Engineer: The target is a response regulator from Desulfobacter, possibly just one domain of it, and the binder is a 94-residue minibinder.

Target: MNRILIVDDEEIGRTLMEDIFSKYGSSISVSSGADALKVYQKGIEKGKPFNLVLLDISLNDISGVEVLKKIKKIDAGLKEHKSIVIMVTSHSEKNIVIGCIKSGCRAYFIKPLKQEAVDKKMADLGISPAQ

Starting binder: KKYVDFSKKMSIKELKKELKKLKKKYGDDFEPEAFDFEEKFEDEDEDEDKEAHLALAYMLAIGLKNEMQKKYPDADVYGAVDSDGGIQVEAIDN

Co-folded model of the target and the binder:
């Protein structure tokens, strides 16, 4: 069962992603990069780590690229936990994408998101619904 | 209702070939920074380079998304790529 962290500074985006990804597991959504890092670390400390992160690139406090880098650094300090980070954006800034690619994101989704299209890609990624 | 889709897993060599076709077809209207990505990975032909694979897949997906959006201005155009060279671009009636 996936434990999902959703990071988007817009309420509409958080609500849409919560709905689309609800079939894949339980989720916690946050509206900032700082909160994402706090919640991610707290999950590790409680023995309930997040294994899937849906991360908007454009956040109000720190960039999604910086959040991605910090999550990967946290994971590198752990022996047996590694999250799948999927970047989500409505924009195609190439310099931001290069940073995400170099920091090891698994996939890159370009909004708008549609349930059927997301489900098809999730299957390709080997990520199954929780049932 | 779906107007058109593109869903394929492509090698780095295939991605470079398709990007060159878009560049030739659209010239300066095709993402100006695409040439910088293509040049950066010009020597990367091996699919083991996950960075190159994802970068080239992303650039092709953006090009296809732009092409579909021009053809279907009122459609929602979904795009997704992954580090194994998977590409999915769909123009969907909203």
């Amino acid at each position: 069962m996936n434990r999902i962290l959703i990071v988007d500074d817009e309420e509409i985006g958080r609500t849409l992603m919560e709905d689309i990804f609800s079939k894949y597991g339980s989720s916690i959504s946050v509206s900032s990069g700082a909160d994402a890092l706090k919640v991610y670390q707290k999950g590790i400390e409680k023995g309930k780590p997040f294994n899937l992160v849906l991360l908007d690139i454009s956040l109000n406090d720190i960039s999604g690229v910086e959040v991605l880098k910090k999550i990967k650094k946290i994971d590198a300090g752990l022996k047996e936990h590694k999250s799948i980070v999927i970047m989500v954006t409505s924009h195609s800034e190439k310099n931001i994408v290069i940073g995400c690619i170099k920091s090891g994101c698994r996939a890159y989704f370009i909004k708008p998101l549609k349930q059927e299209a997301v489900d098809k890609k999730m299957a390709d990624l080997g990520i199954s619904p929780a049932q | 209702k779906k107007y058109v889709d593109f869903s394929k897993k492509m090698s780095i060599k295939e991605l470079k070939k398709e990007l060159k076709k878009l560049k030739k077809k659209y010239g300066d209207d095709f993402e100006p920074e695409a040439f910088d990505f293509e040049e950066k990975f010009e020597d990367e032909d091996e699919d083991e380079d996950k960075e190159a694979h994802l970068a080239l897949a992303y650039m092709l997906a953006i090009g296809l998304k732009n092409e579909m959006q021009k053809k279907y201005p009122d459609a929602d155009v979904y795009g997704a790529v992954d580090s194994d060279g998977g590409i999915q671009v769909e123009a969907i009636d909203n």

Where is the site?

Analyst: Structures and outcomes here are all computed predictions, not measurements. The binder's second strand pairs with the backbone of target Tyr108 and Ile110. Its third helix covers target Val97, Ile101 and Ile110, while acidic side chains meet target Lys94, Arg106, Lys114, Lys120 and Lys121.

Engineer: What does Tyr58Leu do in the binder's third helix?

Analyst: It is computed to be neutral, so the starting design stays. Leucine keeps target Val97 and trades Ile110 for Tyr108, perhaps an even hydrophobic exchange. Binder Glu31 also loses its salt bridge to target Lys94.

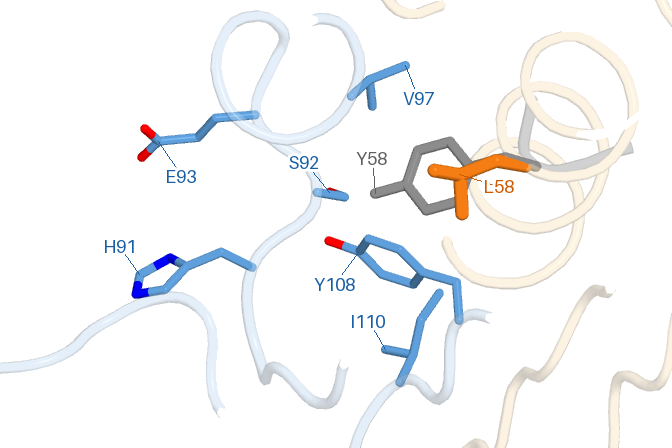
Tyr58Leu, old side chain gray and new orange, with target His91, Ser92, Glu93, Val97, Tyr108 and Ile110 in blue. In every panel, a dashed line is a polar contact in that particular model; the text follows the consensus of the predictions, so the two can differ.

Engineer: And Glu31Gln, in a binder loop?

Analyst: This too is computed to be neutral. Uncharged glutamine gives up the salt bridge to target Lys94, suggesting that pair contributes little.

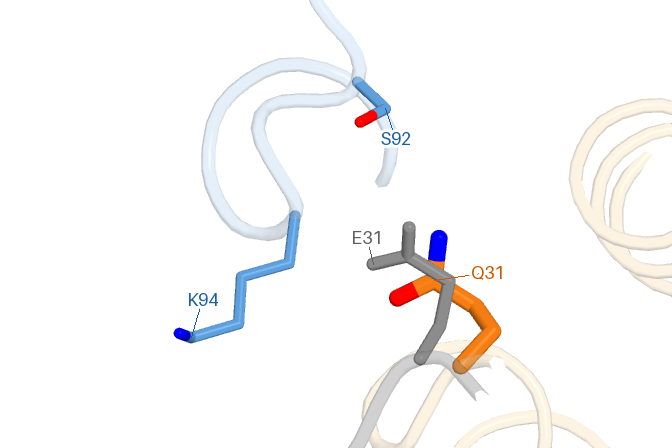
Glu31Gln with target Ser92 and Lys94.

Engineer: What about Val81Leu, in the pairing strand?

Analyst: The computed effect is neutral. Leucine retains the backbone hydrogen bond to target Tyr108 but rests against Ile101 instead. Other gains and losses may cancel: binder Glu51 gains a salt bridge to target Lys102, for example, while binder Phe37 leaves target Ile98.

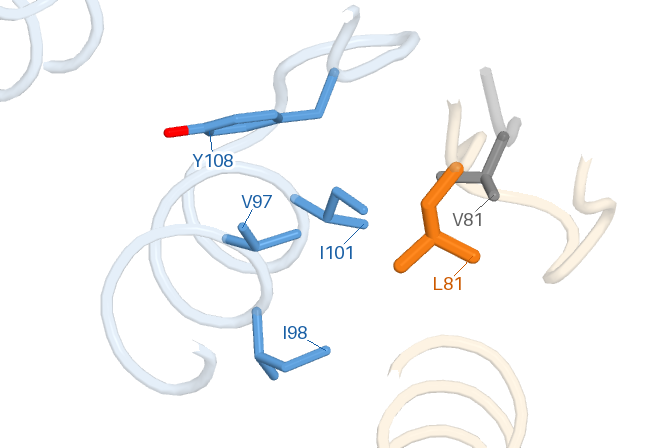
Val81Leu with target Val97, Ile98, Ile101 and Tyr108.

Engineer: How does Glu31Asp fare?

Analyst: It is computed to make no real difference. The shorter acid loses target Lys94, which pairs with binder Asp29 instead. Binder Phe35 likewise replaces Phe37 against target Ile98.

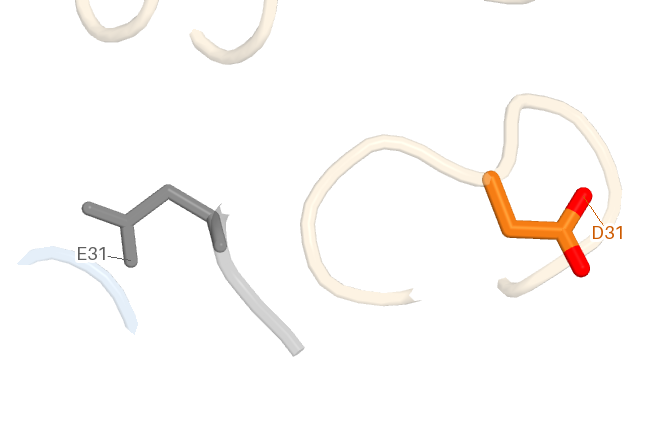
Glu31Asp, with the old binder overlaid on the new pose and no target residue close enough to draw.

Engineer: What if Val81Thr and Asp82Tyr come together in the pairing strand?

Analyst: That design is computed to be strongly unfavorable. The binder has no reliable placement, so its new contacts are unknown. Valine lay against target Tyr108, and aspartate paired with target Lys121. Added polarity at the first position, or bulk and lost charge at the second, could be responsible.

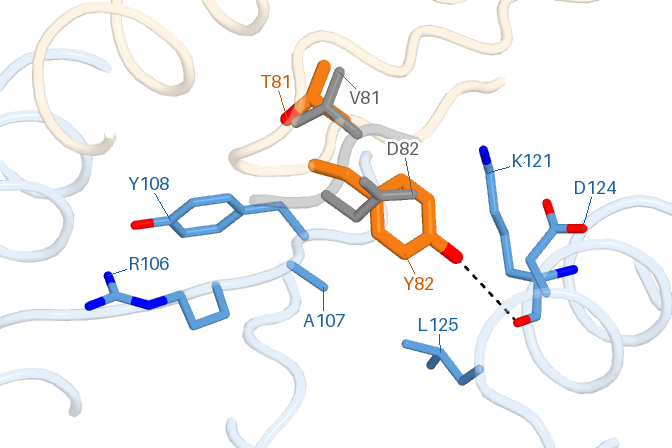
Val81Thr and Asp82Tyr with target Arg106, Ala107, Tyr108, Lys121, Asp124 and Leu125.

Engineer: And Ala80Glu with Gly86Tyr, in the second and third strands?

Analyst: The pair is computed to be highly unfavorable, leaving the docking uncertain. Binder Ala80 sat against target Phe109 and Lys121, and binder Gly86 grazed that lysine. There may be too little room for one or both larger side chains.

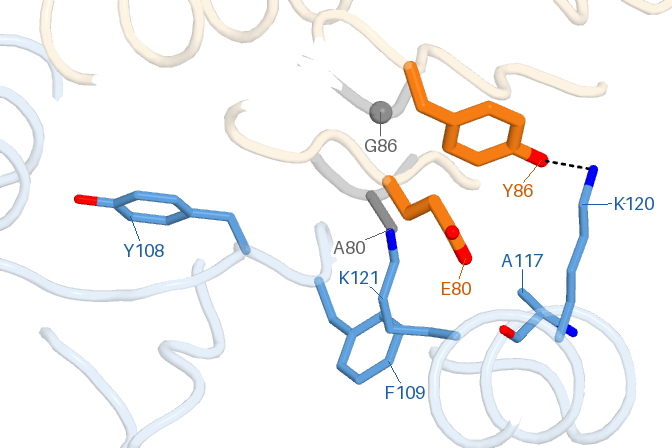
Ala80Glu and Gly86Tyr with target Tyr108, Phe109, Ala117, Lys120 and Lys121.

Engineer: What about Lys40Trp, in the second helix, with Tyr58Ser?

Analyst: Together they are computed to be very unfavorable, and no dependable arrangement emerges. Tryptophan removes a positive charge near target Lys102 but adds bulk, while serine removes the ring that covered target Val97 and Ile110. Either might contribute.

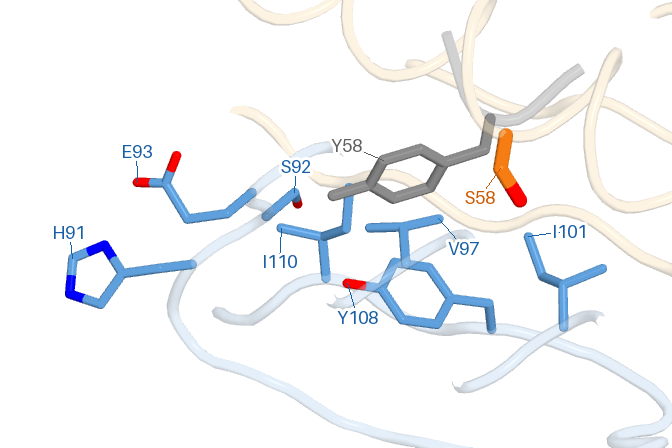
Tyr58Ser with target His91, Ser92, Glu93, Val97, Ile101, Tyr108 and Ile110.

Engineer: How about Val81Gln with Gln88Glu?

Analyst: The computed result is strongly unfavorable, with the binder's position unresolved. A polar group replaces the valine against target Tyr108. In the third strand, binder Gln88 hydrogen-bonded to the backbone of target Ala117, and glutamate cannot donate such a bond. Both are plausible costs.

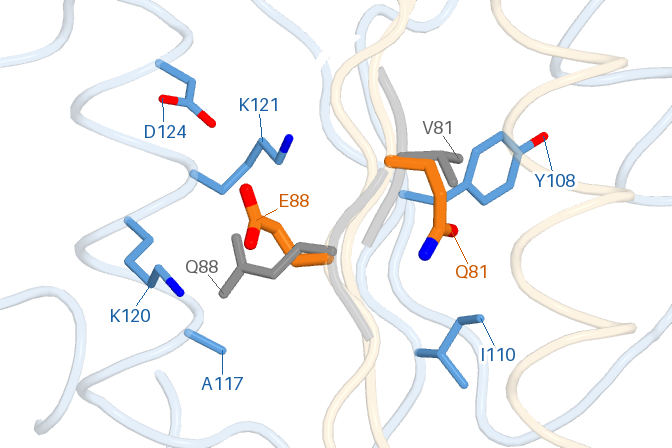
Val81Gln and Gln88Glu with target Tyr108, Ile110, Ala117, Lys120, Lys121 and Asp124.

Engineer: What does Asp82Asn do alone?

Analyst: It is computed to be unfavorable. Asparagine still touches target Ala107 and Leu125 but loses the salt bridge to Lys121. Binder Ser83 and Asp84 also lose polar links to target Arg106, as does binder Glu31 to target Lys94. Since size hardly changes, the charge probably matters.

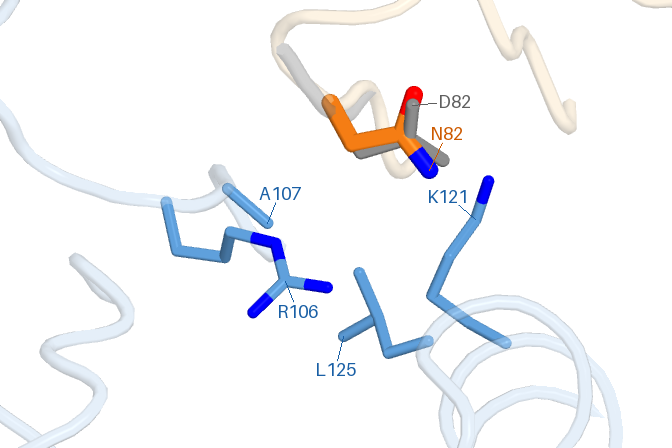
Asp82Asn with target Arg106, Ala107, Lys121 and Leu125.

Engineer: And Tyr58Ser by itself?

Analyst: This mutation is computed to be unfavorable, though less so than with Lys40Trp. Serine touches target Tyr108 but leaves Val97 and Ile110. Leucine kept target Val97 and was tolerated, which suggests a need for hydrophobic bulk.

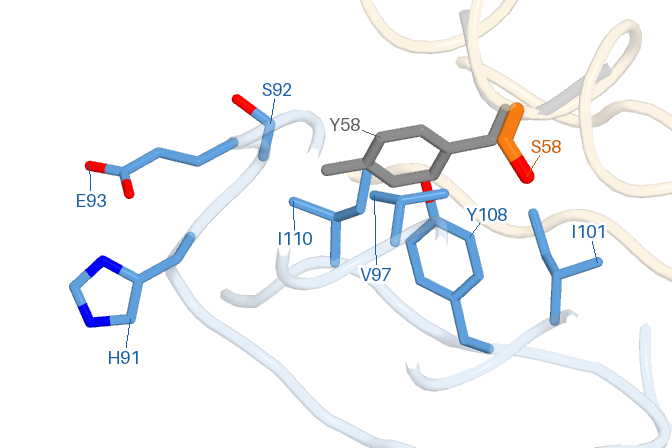
Tyr58Ser with target His91, Ser92, Glu93, Val97, Ile101, Tyr108 and Ile110.

Engineer: What happens with Lys40Gln and Gln88Lys?

Analyst: They are computed to be highly unfavorable, without a trustworthy docked structure. Glutamine removes a like charge near target Lys102, but the new lysine replaces a residue that lay against target Lys120 and Lys121. Repulsion there is plausible, though neither mutation is isolated.

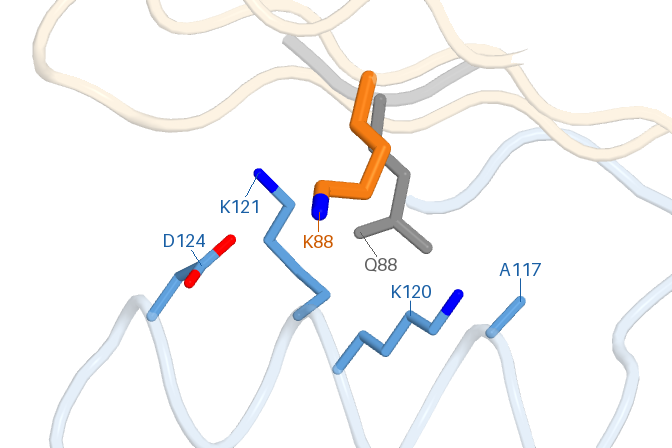
Gln88Lys with target Ala117, Lys120, Lys121 and Asp124.

Engineer: What about Asp45Glu, in a binder loop?

Analyst: It is computed to be favorable, and replaces the start as the best design so far. Neither acid holds a stable contact with the target. Elsewhere, binder Met59 gains packing against target Ile98, and binder Ile62 against target Lys94. That may help, but the contacts don't explain how the mutation causes it.

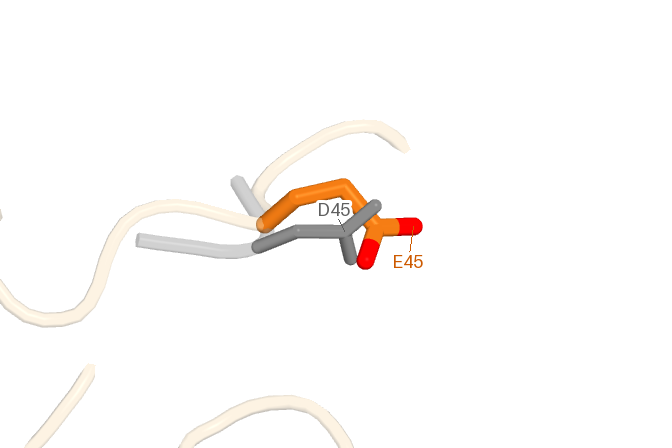
Asp45Glu, with no target residue close enough to draw.

Engineer: Keeping Glu45, what do the loop mutation Glu33Asn and Gln88Glu do?

Analyst: This design is computed to be strongly unfavorable. Binder position 33 shifts from brushing target Asn95 and Ile98 to touching Lys94. Binder Glu88 gains a salt bridge to target Lys120, but loses hydrogen bonds to the backbone of target Ala117 and Lys121 and sits near negative Asp124. Binder Asp5 also loses its bridge to target Lys120. Every design replacing Gln88 fares badly, hinting that a neutral amide suits these mixed charges, although each carries a second mutation.

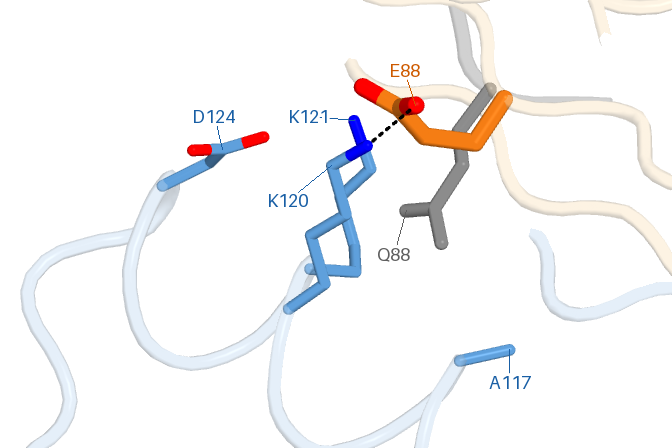
Gln88Glu with target Ala117, Lys120, Lys121 and Asp124.

Engineer: And Val81Ala with Ser83Ile, in the pairing strand and the loop after it?

Analyst: The combination is computed to be favorable and joins Glu45 in the best design so far. Alanine gives up packing against target Tyr108 but keeps the backbone bond. Isoleucine keeps its backbone bond to target Arg106, exchanging serine's additional hydrogen bond for packing against Ser103 and Arg106. Binder Tyr58 also reaches target Ile101, while binder Asp82 loses a salt bridge to target Arg106. Added packing may outweigh the losses, but neither mutation can take sole credit.

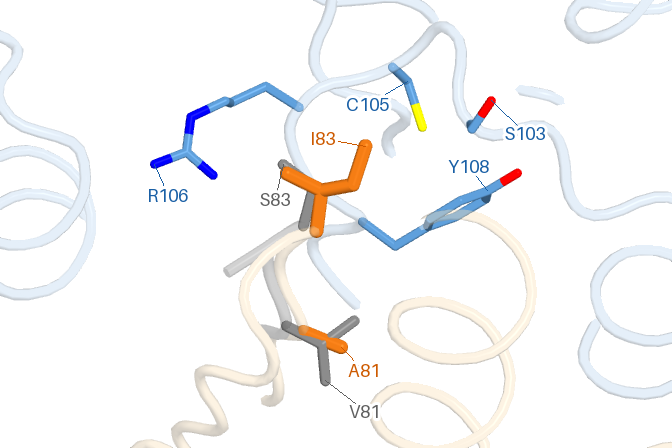
Val81Ala and Ser83Ile with target Ser103, Cys105, Arg106 and Tyr108.

Engineer: On that design, what about Phe37Leu, in the second helix, with Tyr58Leu?

Analyst: They are computed to be very unfavorable. Binder Leu37 reaches target Ile98, where phenylalanine no longer had a lasting contact. However, binder Tyr58 had spanned target Lys94, Val97, Ile98, Ile101, Tyr108 and Ile110, and leucine retains only Val97 and Tyr108. Tyr58Leu was neutral earlier, so the ring may matter more now, or Phe37Leu may carry a cost.

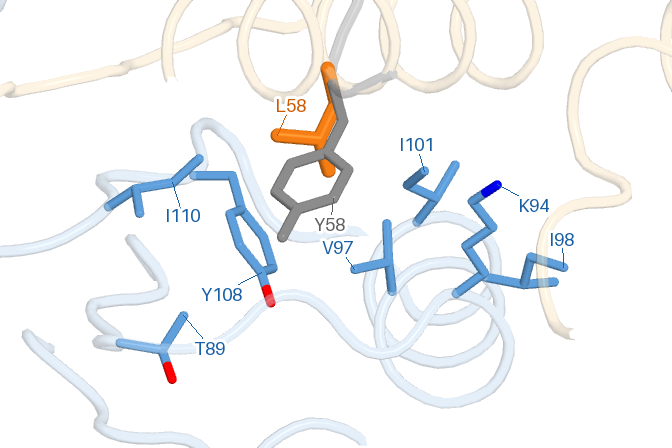
Tyr58Leu with target Thr89, Lys94, Val97, Ile98, Ile101, Tyr108 and Ile110.

Engineer: How does Pro32Thr fare, in a binder loop?

Analyst: Its computed effect is unfavorable. Proline rested on target Ile98, whereas threonine finds no consistent partner, and binder Tyr58 loses target Lys94 and Ile98. Proline's rigid, nonpolar ring may hold the loop against this helix.

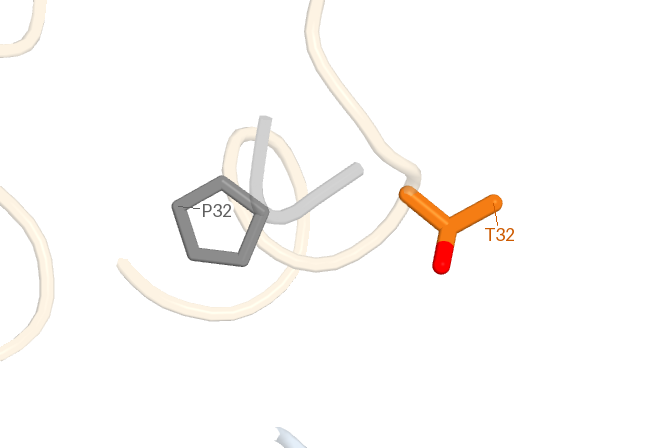
Pro32Thr, with the old binder overlaid on the new pose and no target residue close enough to draw.

Engineer: And Ser7Asp, in the first strand?

Analyst: It is computed to be unfavorable. Serine only skimmed target Lys120 and Asp124, while aspartate puts a negative charge near the latter, probably causing repulsion. Binder Tyr58 also loses target Ile101.

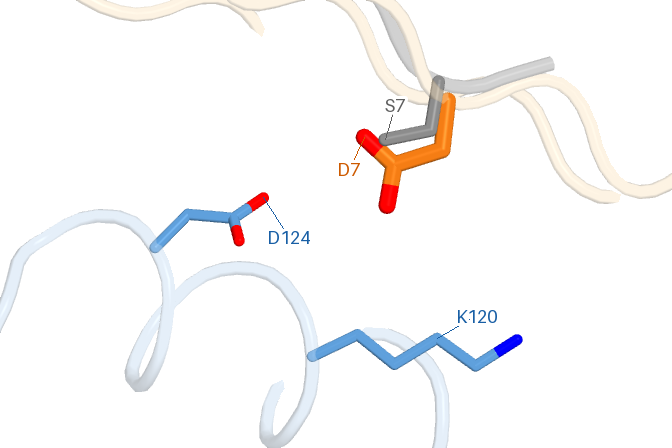
Ser7Asp with target Lys120 and Asp124.

Engineer: Which design is best overall?

Analyst: The one carrying Asp45Glu, Val81Ala and Ser83Ile. It is computed to be far more favorable than the start, with a confidently predicted interface.

Final binder: KKYVDFSKKMSIKELKKELKKLKKKYGDDFEPEAFDFEEKFEDEEEDEDKEAHLALAYMLAIGLKNEMQKKYPDADVYGAADIDGGIQVEAIDN

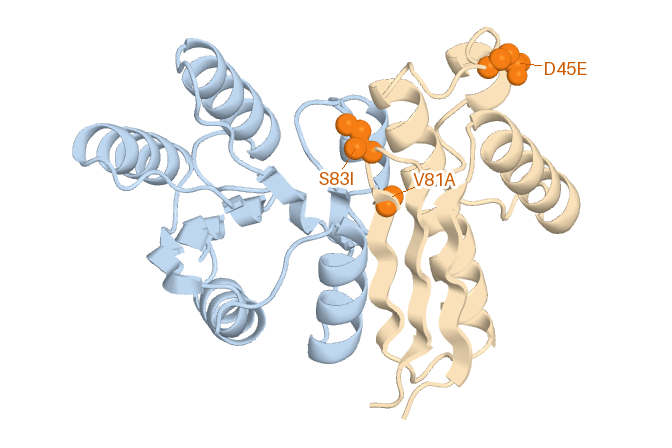
The final complex, target pale blue and binder pale orange, with side chains that differ from the start as orange spheres.

Engineer: What does this target want from a binder?

Analyst: The predictions favor backbone pairing from binder positions 79, 81 and 83 to target Ile110, Tyr108 and Arg106. Along that stretch of the binder, they favor an acid at 82 facing target Lys121, and Ala81 together with Ile83. Over the target's hydrophobic patch, they favor a large side chain such as binder Tyr58, with binder Pro32 against target Ile98. Binder Glu45 is preferred for unclear reasons, while the charge at 31 appears dispensable in the starting design.

On the binder, they disfavor serine at 58, threonine at 32, asparagine at 82 and an acid at 7, near target Asp124. Less certainly, because the evidence comes from paired mutations, they favor keeping binder positions 80 and 86 small, 81 nonpolar and 88 an uncharged glutamine.